Designing a minibinder against an Actinomyces hotdog fold thioesterase

A histidine near the end of a strand was the landmark of this site on a hotdog fold thioesterase from an unclassified Actinomyces. Nonpolar side chains flanked it, and neighbouring strands carried a mix of acidic and basic residues.

Target sequence: MSQALPPGSAGGPCRPVPSGPGAERWEDRERATLMETLGMRVVRRDAHHTVVTMPVDRALQVVGILHGGASAALIETAASVAAREAAPEGLVPVGAELQVSHLRPVSQGTVRAVTQPLHVGRRTTVYEVRVTDVSEHLVARGTLRSLYVPHP

Starting binder, 66 residues: HFLSNMSEEEKIAIIREYGRRRGYTPAEIQQLIRAAREDDGDWEEFLRRNPSLREHFEAVLRRRQQ

Predicted complex (target, then binder):
């Protein structure tokens, strides 16, 4: 028999990802995107603290280390998720300018991207994103400037 | 009161100093400048939403009042 949590465990399950009220979930739209192709998983979805993970083994470059373009895609993704959580009603972020520094190779495991807002406005955002390996070494760092545009 | 006598050029100079102190690259500072210009019509709201940058602006303004 599987082990179930005892009755009276703390306050119910942790919320997996903050989201707005139930009409439309961005998580459902992430299928069939680059996020699925690279195995990205949104661990925390918040305008002030978004966390996204990505396995290394789907995104190796020819010499066996994580492709810098995949790190860049991860940075853009994490910043865009955070910006979307901060979006004014009726608007969505589109990336305008991505800057990335590649700082350390990684050849296995999972990388973890964490956002920090530098600017969150009505028309634009700038998010810093730090990407670390499982040992907390900084693998890459970048910033994304995004523009809020009307939702199609 | 807060930003009433500050030109856009002065606001941009403050953002450059802020970015340099935090170790941002020139390209990253320009991203922040472009964002600030795009939101320029509501600088008080922009800074309200960005506490670290607001504190830097406030410190600059306090020095100017001396």

All structures here, and every gain, loss or tie in binding, were computed rather than measured. A script chose the substitutions, always in the binder, and each variant was compared with the parent sequence, meaning the best design up to that point.

The first variant combined Y24W and D39L, both in loops. Y24 had rested on target L118, while D39 had hydrogen bonded to target H119, T124 and the R123 backbone. Of the two designs, the better predicted binder was the parent sequence. The variant could not be placed reliably on the target. Leucine cannot make those hydrogen bonds, though the larger tryptophan may also have mattered.

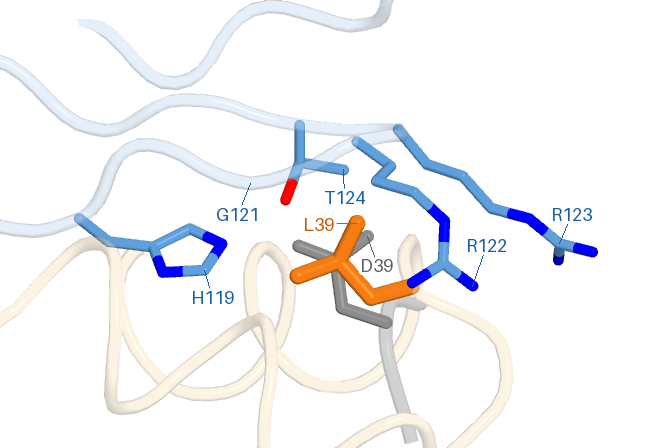
D39L overlaid on the earlier pose, with the old side chain gray, the new one orange, and target residues including H119, R123 and T124 blue. Each close-up shows one of several predicted models, with close polar atoms joined by dashes; the text follows the consensus of the predictions, so the two can differ.

R49P changed a helix 3 residue that had touched target V120. This variant was expected to bind about as well as the parent sequence, which was kept. Proline touched target P117 as well as V120, while the salt bridge from binder D42 to target R122 disappeared. The arginine's charge seemed dispensable.

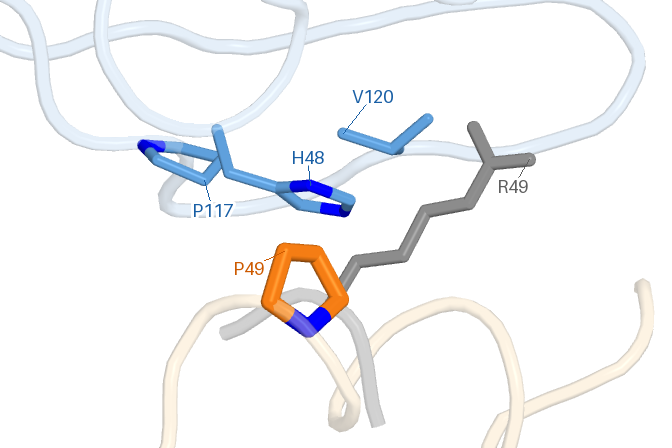
R49P near target H48, P117 and V120.

Y24K and E28K came next. Y24 had contacted target L118, and E28, in helix 2, had formed a salt bridge with target R141. Predicted binding was diminished, and no dependable pose emerged. Lysine facing R141 probably turned attraction into repulsion, but the loss of the aromatic ring was not tested separately.

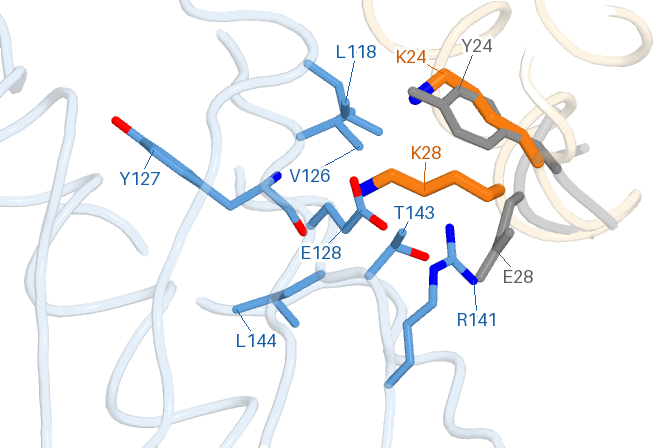
E28K and Y24K near target L118, E128 and R141.

Q31E altered a helix 2 glutamine that had hydrogen bonded to the backbones of target E97 and T143 and to the T143 side chain. The computed comparison favored the parent sequence, and the variant's position was uncertain. Glutamate has nearly the same shape, but it lacks the amide's hydrogen bond donor and would bring negative charge close to E97.

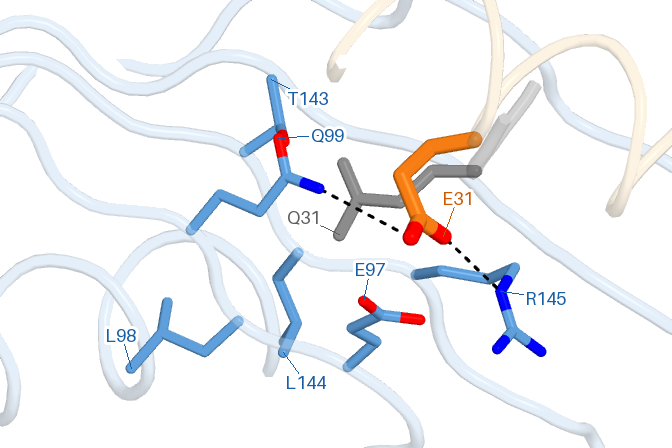
Q31E near target E97, T143 and R145.

L32R and A35Q were paired in helix 2. L32 had nestled against target L118, H119 and V126, and A35 had touched H119 and made a backbone hydrogen bond with T124. The variant was predicted to bind less tightly than the parent sequence and had no convincing pose. Either long polar side chain could have been a poor fit for this close, largely nonpolar contact.

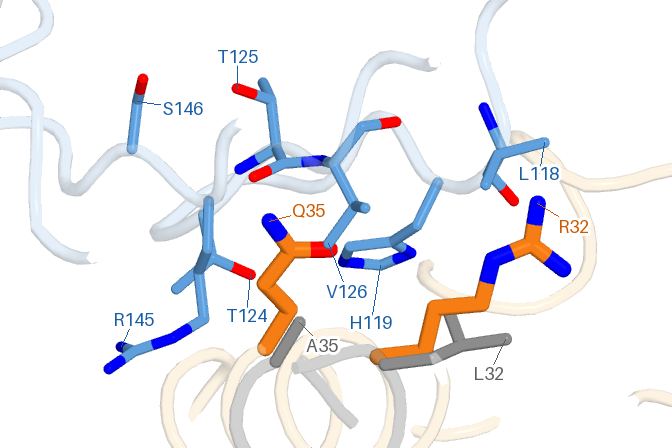
A35Q and L32R near target L118, H119, T124 and V126.

N50Y replaced a loop asparagine that had hydrogen bonded to the target H119 side chain and the H119 and V120 backbone. Modelled binding fell, with no trustworthy placement. A bulky ring probably could not reproduce the small amide's fit along the strand.

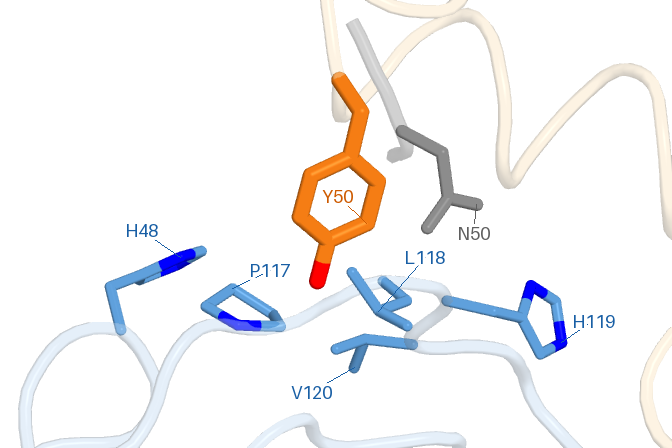
N50Y near target L118, H119 and V120.

A35D changed only the alanine lying against target H119 and T124. Between this variant and the parent sequence, the parent was the stronger predicted binder. No clear binding mode was found, suggesting little tolerance for added size or charge at that spot.

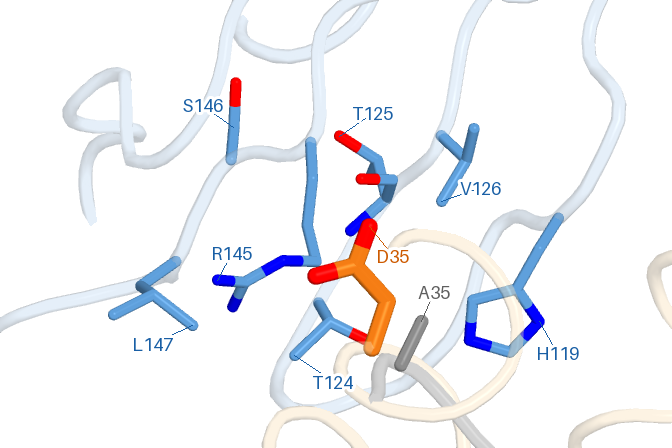
A35D near target H119, T124 and R145.

Q31E and N50Y were then combined, replacing the amides that had bonded to target E97 and T143 and to H119 and V120, respectively. The variant was expected to bind more weakly than the parent sequence. Its pose was unresolved, as with each substitution alone.

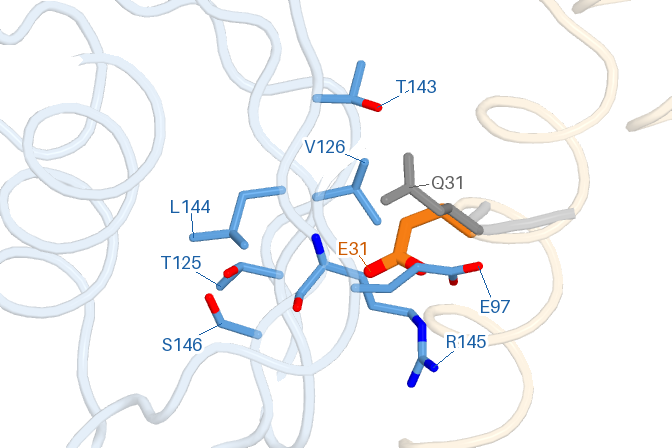
Q31E near target E97, T143 and R145.

D39S with N50Y changed two residues that had both hydrogen bonded to target H119. Predicted binding dropped, again without a reliable pose. N50Y had been enough to do that alone, so little could be learned about the serine.

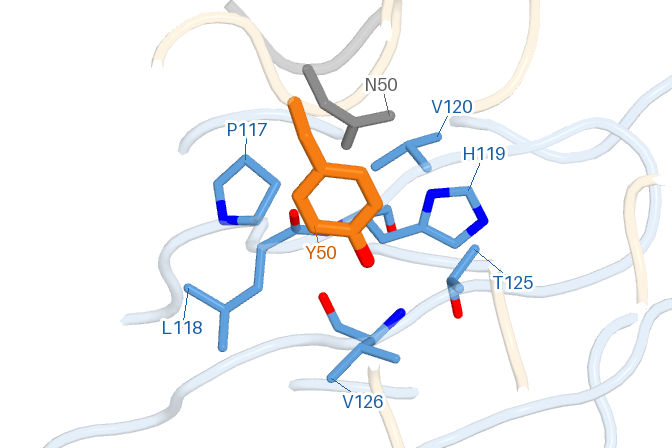
N50Y near target P117, H119 and V120.

Q31S came with F46R. Q31 had contacted target E97, T143 and R145, and F46, in helix 3, had leaned on H119. Of the two designs, the better predicted binder was the variant, which became the parent sequence. Serine hydrogen bonded to E97 and touched R145, while R46 only grazed H119. Binder E28 gained a hydrogen bond to T143, and the D42 salt bridge was lost. Serine may have suited the site as a neutral donor, but neither substitution could be credited alone.

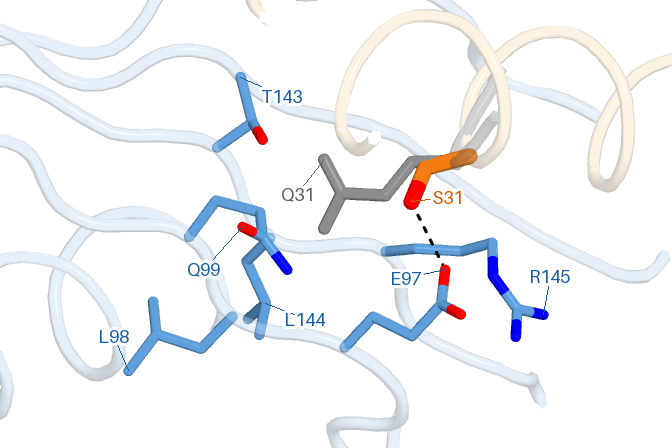
Q31S near target E97, T143 and R145.

R22Y and S31E followed. R22, in helix 1, had made a hydrogen bond to target Q116 and a salt bridge to E128, and S31 had bonded to E97. The variant was expected to bind far less tightly than the parent sequence and could not be positioned with confidence. Removing a salt bridge and again placing an acid beside E97 could both have contributed.

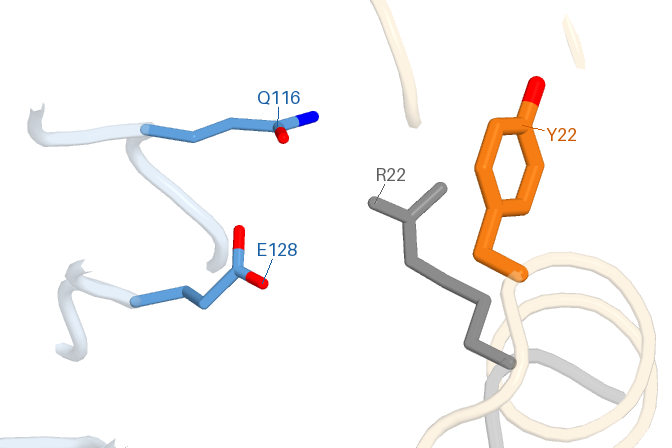
R22Y near target Q116 and E128.

L32G and E38K changed helix 2 residues that had, respectively, covered target L118 and V126 and formed a salt bridge with R145. Computed binding was greatly diminished, and no credible pose remained. Glycine would strip away nonpolar contact and loosen the helix, while lysine would face a like charge.

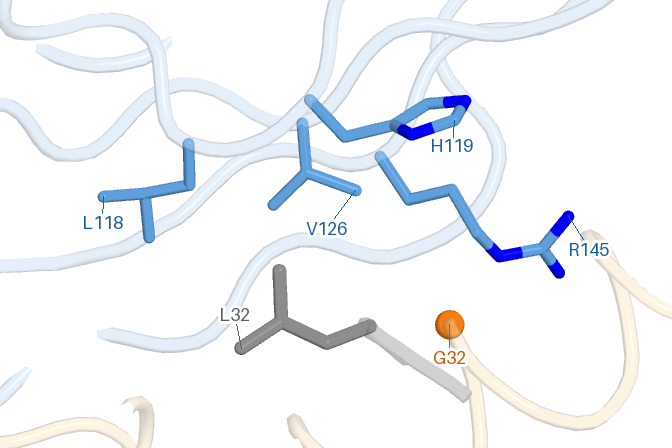
L32G near target L118, H119 and V126.

A27V and L53N replaced a helix 2 alanine touching target Q99 and a helix 4 leucine just brushing L118. The parent sequence was the better predicted binder by a wide margin. Valine still met Q99, and asparagine skimmed P117 and L118. Binder N50 lost contact with H119 and the V120 backbone, although D42 regained its salt bridge and R46 reached V120. These mixed shifts did not readily explain so large a drop.

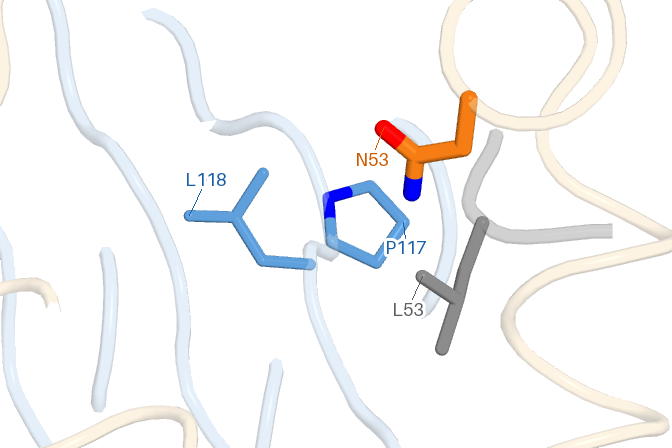
L53N near target P117 and L118.

Q30E was paired with the reversion S31Q in helix 2. Q30 had made no lasting target contact, and S31 had contacted target E97 and R145. This variant was predicted to bind more tightly and became the parent sequence, retaining F46R. Q31 again hydrogen bonded to T143 and the E97 backbone, while E30 stayed off the target. Binder Y24 lost its contacts with E128, and E28 lost its hydrogen bond to T143. Glutamine's longer reach may have helped, but an indirect effect of E30 was also possible.

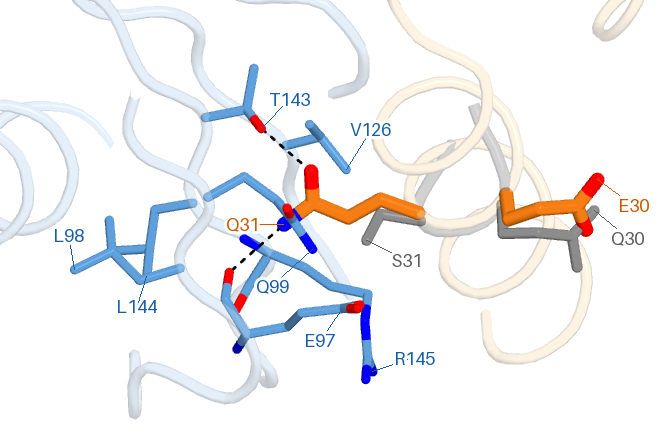
S31Q and Q30E with target E97, T143 and R145.

A27E and E28R altered an alanine lightly touching target Q99 and the glutamate paired with R141. Predicted binding fell sharply, leaving no well-defined pose. As with E28K, repulsion from R141 was plausible, though neither charge reversal was tested alone.

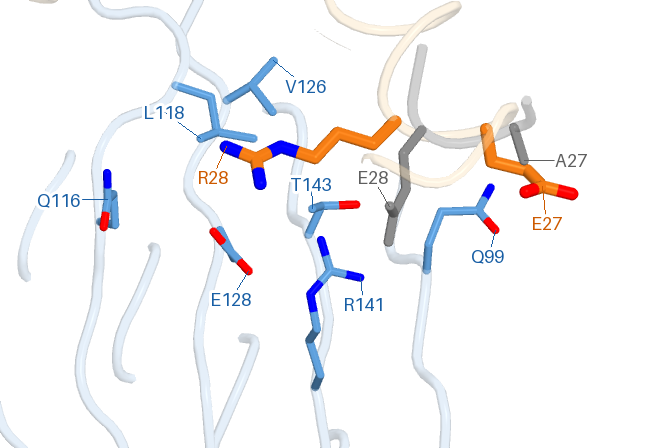
E28R and A27E near target Q99, R141 and T143.

A35W replaced the alanine that now touched target R145 and kept its backbone hydrogen bond with T124. The parent sequence was much the stronger predicted binder, and the variant found no secure placement. Together with the aspartate and glutamine variants, this suggested that the helix lay too close to the target here for a larger side chain.

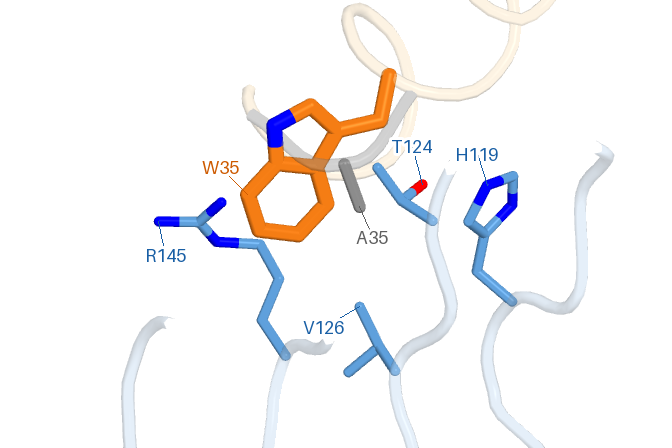
A35W near target H119, T124 and R145.

R49W returned to the helix 3 arginine that had touched target V120. The variant was expected to bind far more tightly and became the parent sequence. Tryptophan kept V120 and extended to target A47, H48, A86 and P117. Binder Y24 recovered its contacts with E128, and E38 gained a backbone hydrogen bond with R123. The broad ring probably covered a mostly nonpolar patch that arginine and proline had only partly reached.

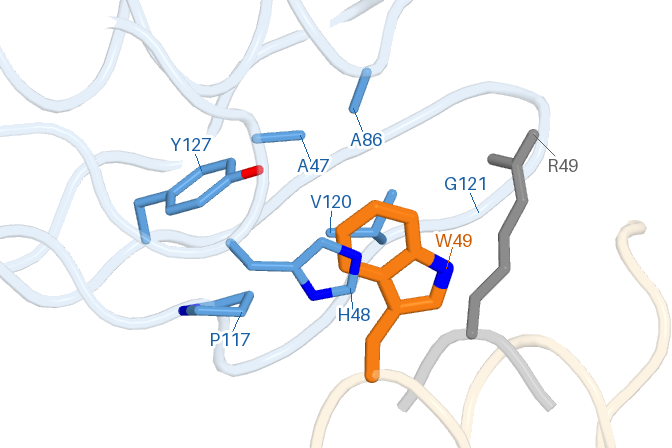
R49W near target A47, H48, A86, P117 and V120.

W49K exchanged that ring, spread over target A47, H48, A86, P117 and V120, for lysine. Modelled binding was greatly reduced. Lysine made only glancing contact with V120. Binder Y24 lost E128 and A35 lost H119, although N50 regained H119 and the V120 backbone. A slender charged chain apparently could not replace the ring's surface.

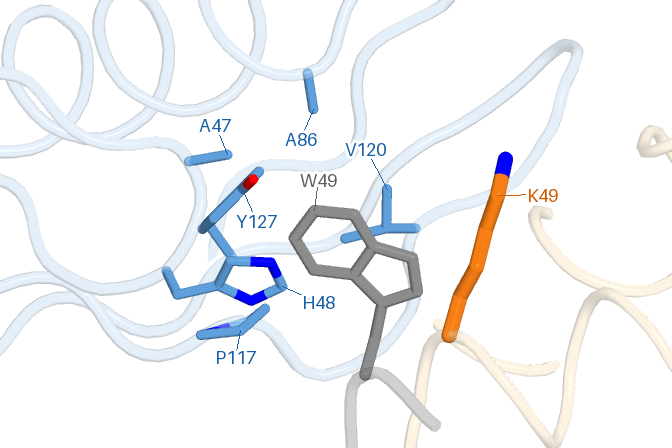
W49K near target A47, H48, A86, P117 and V120.

Q31L and R34G were made together in helix 2. Q31 had hydrogen bonded to target E97 and T143, and R34 had formed a salt bridge with E97 while lying near the like-charged R145. The better predicted binder was the parent sequence. Leucine touched E97, V126 and R145 without hydrogen bonding, and glycine made no persistent contact. Either the lost polar interactions or a more flexible helix could have been responsible.

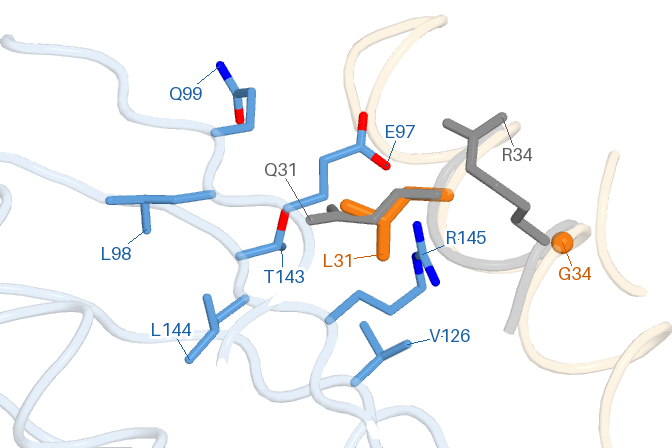
Q31L and R34G near target E97, V126 and R145.

The best design overall was the R49W variant, which carried Q30E, F46R and R49W relative to the start. It was predicted to bind far better than the starting binder, with a confidently modelled interface.

Final sequence: HFLSNMSEEEKIAIIREYGRRRGYTPAEIEQLIRAAREDDGDWEERLRWNPSLREHFEAVLRRRQQ

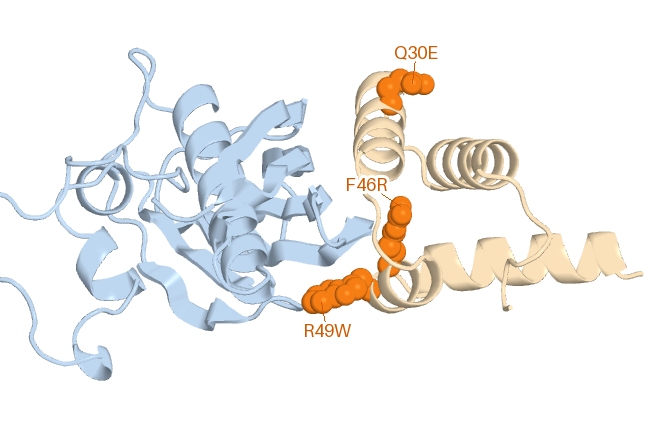
The final complex, with the target pale blue, the binder pale orange, and side chains that differ from the start as orange spheres.

For this target, the predictions favored tryptophan at binder position 49, covering target A47, H48, A86, P117 and V120. Along helix 2, they favored a neutral hydrogen bond donor such as glutamine at 31 and a small alanine at 35. Beside target H119, asparagine at 50 was preferred to tyrosine.

Support for the other positions came from contacts and paired substitutions, so it was less direct. It pointed to Y24 and L32 against target L118, D39 bonding to H119 and T124, and complementary charges: binder E28 with target R141, E38 with R145, R34 with E97, and R22 with E128. The predictions argued against reversing the charges at 28 and 38, putting glutamate at 31, enlarging 35, or trading the ring at 49 for a slim basic side chain.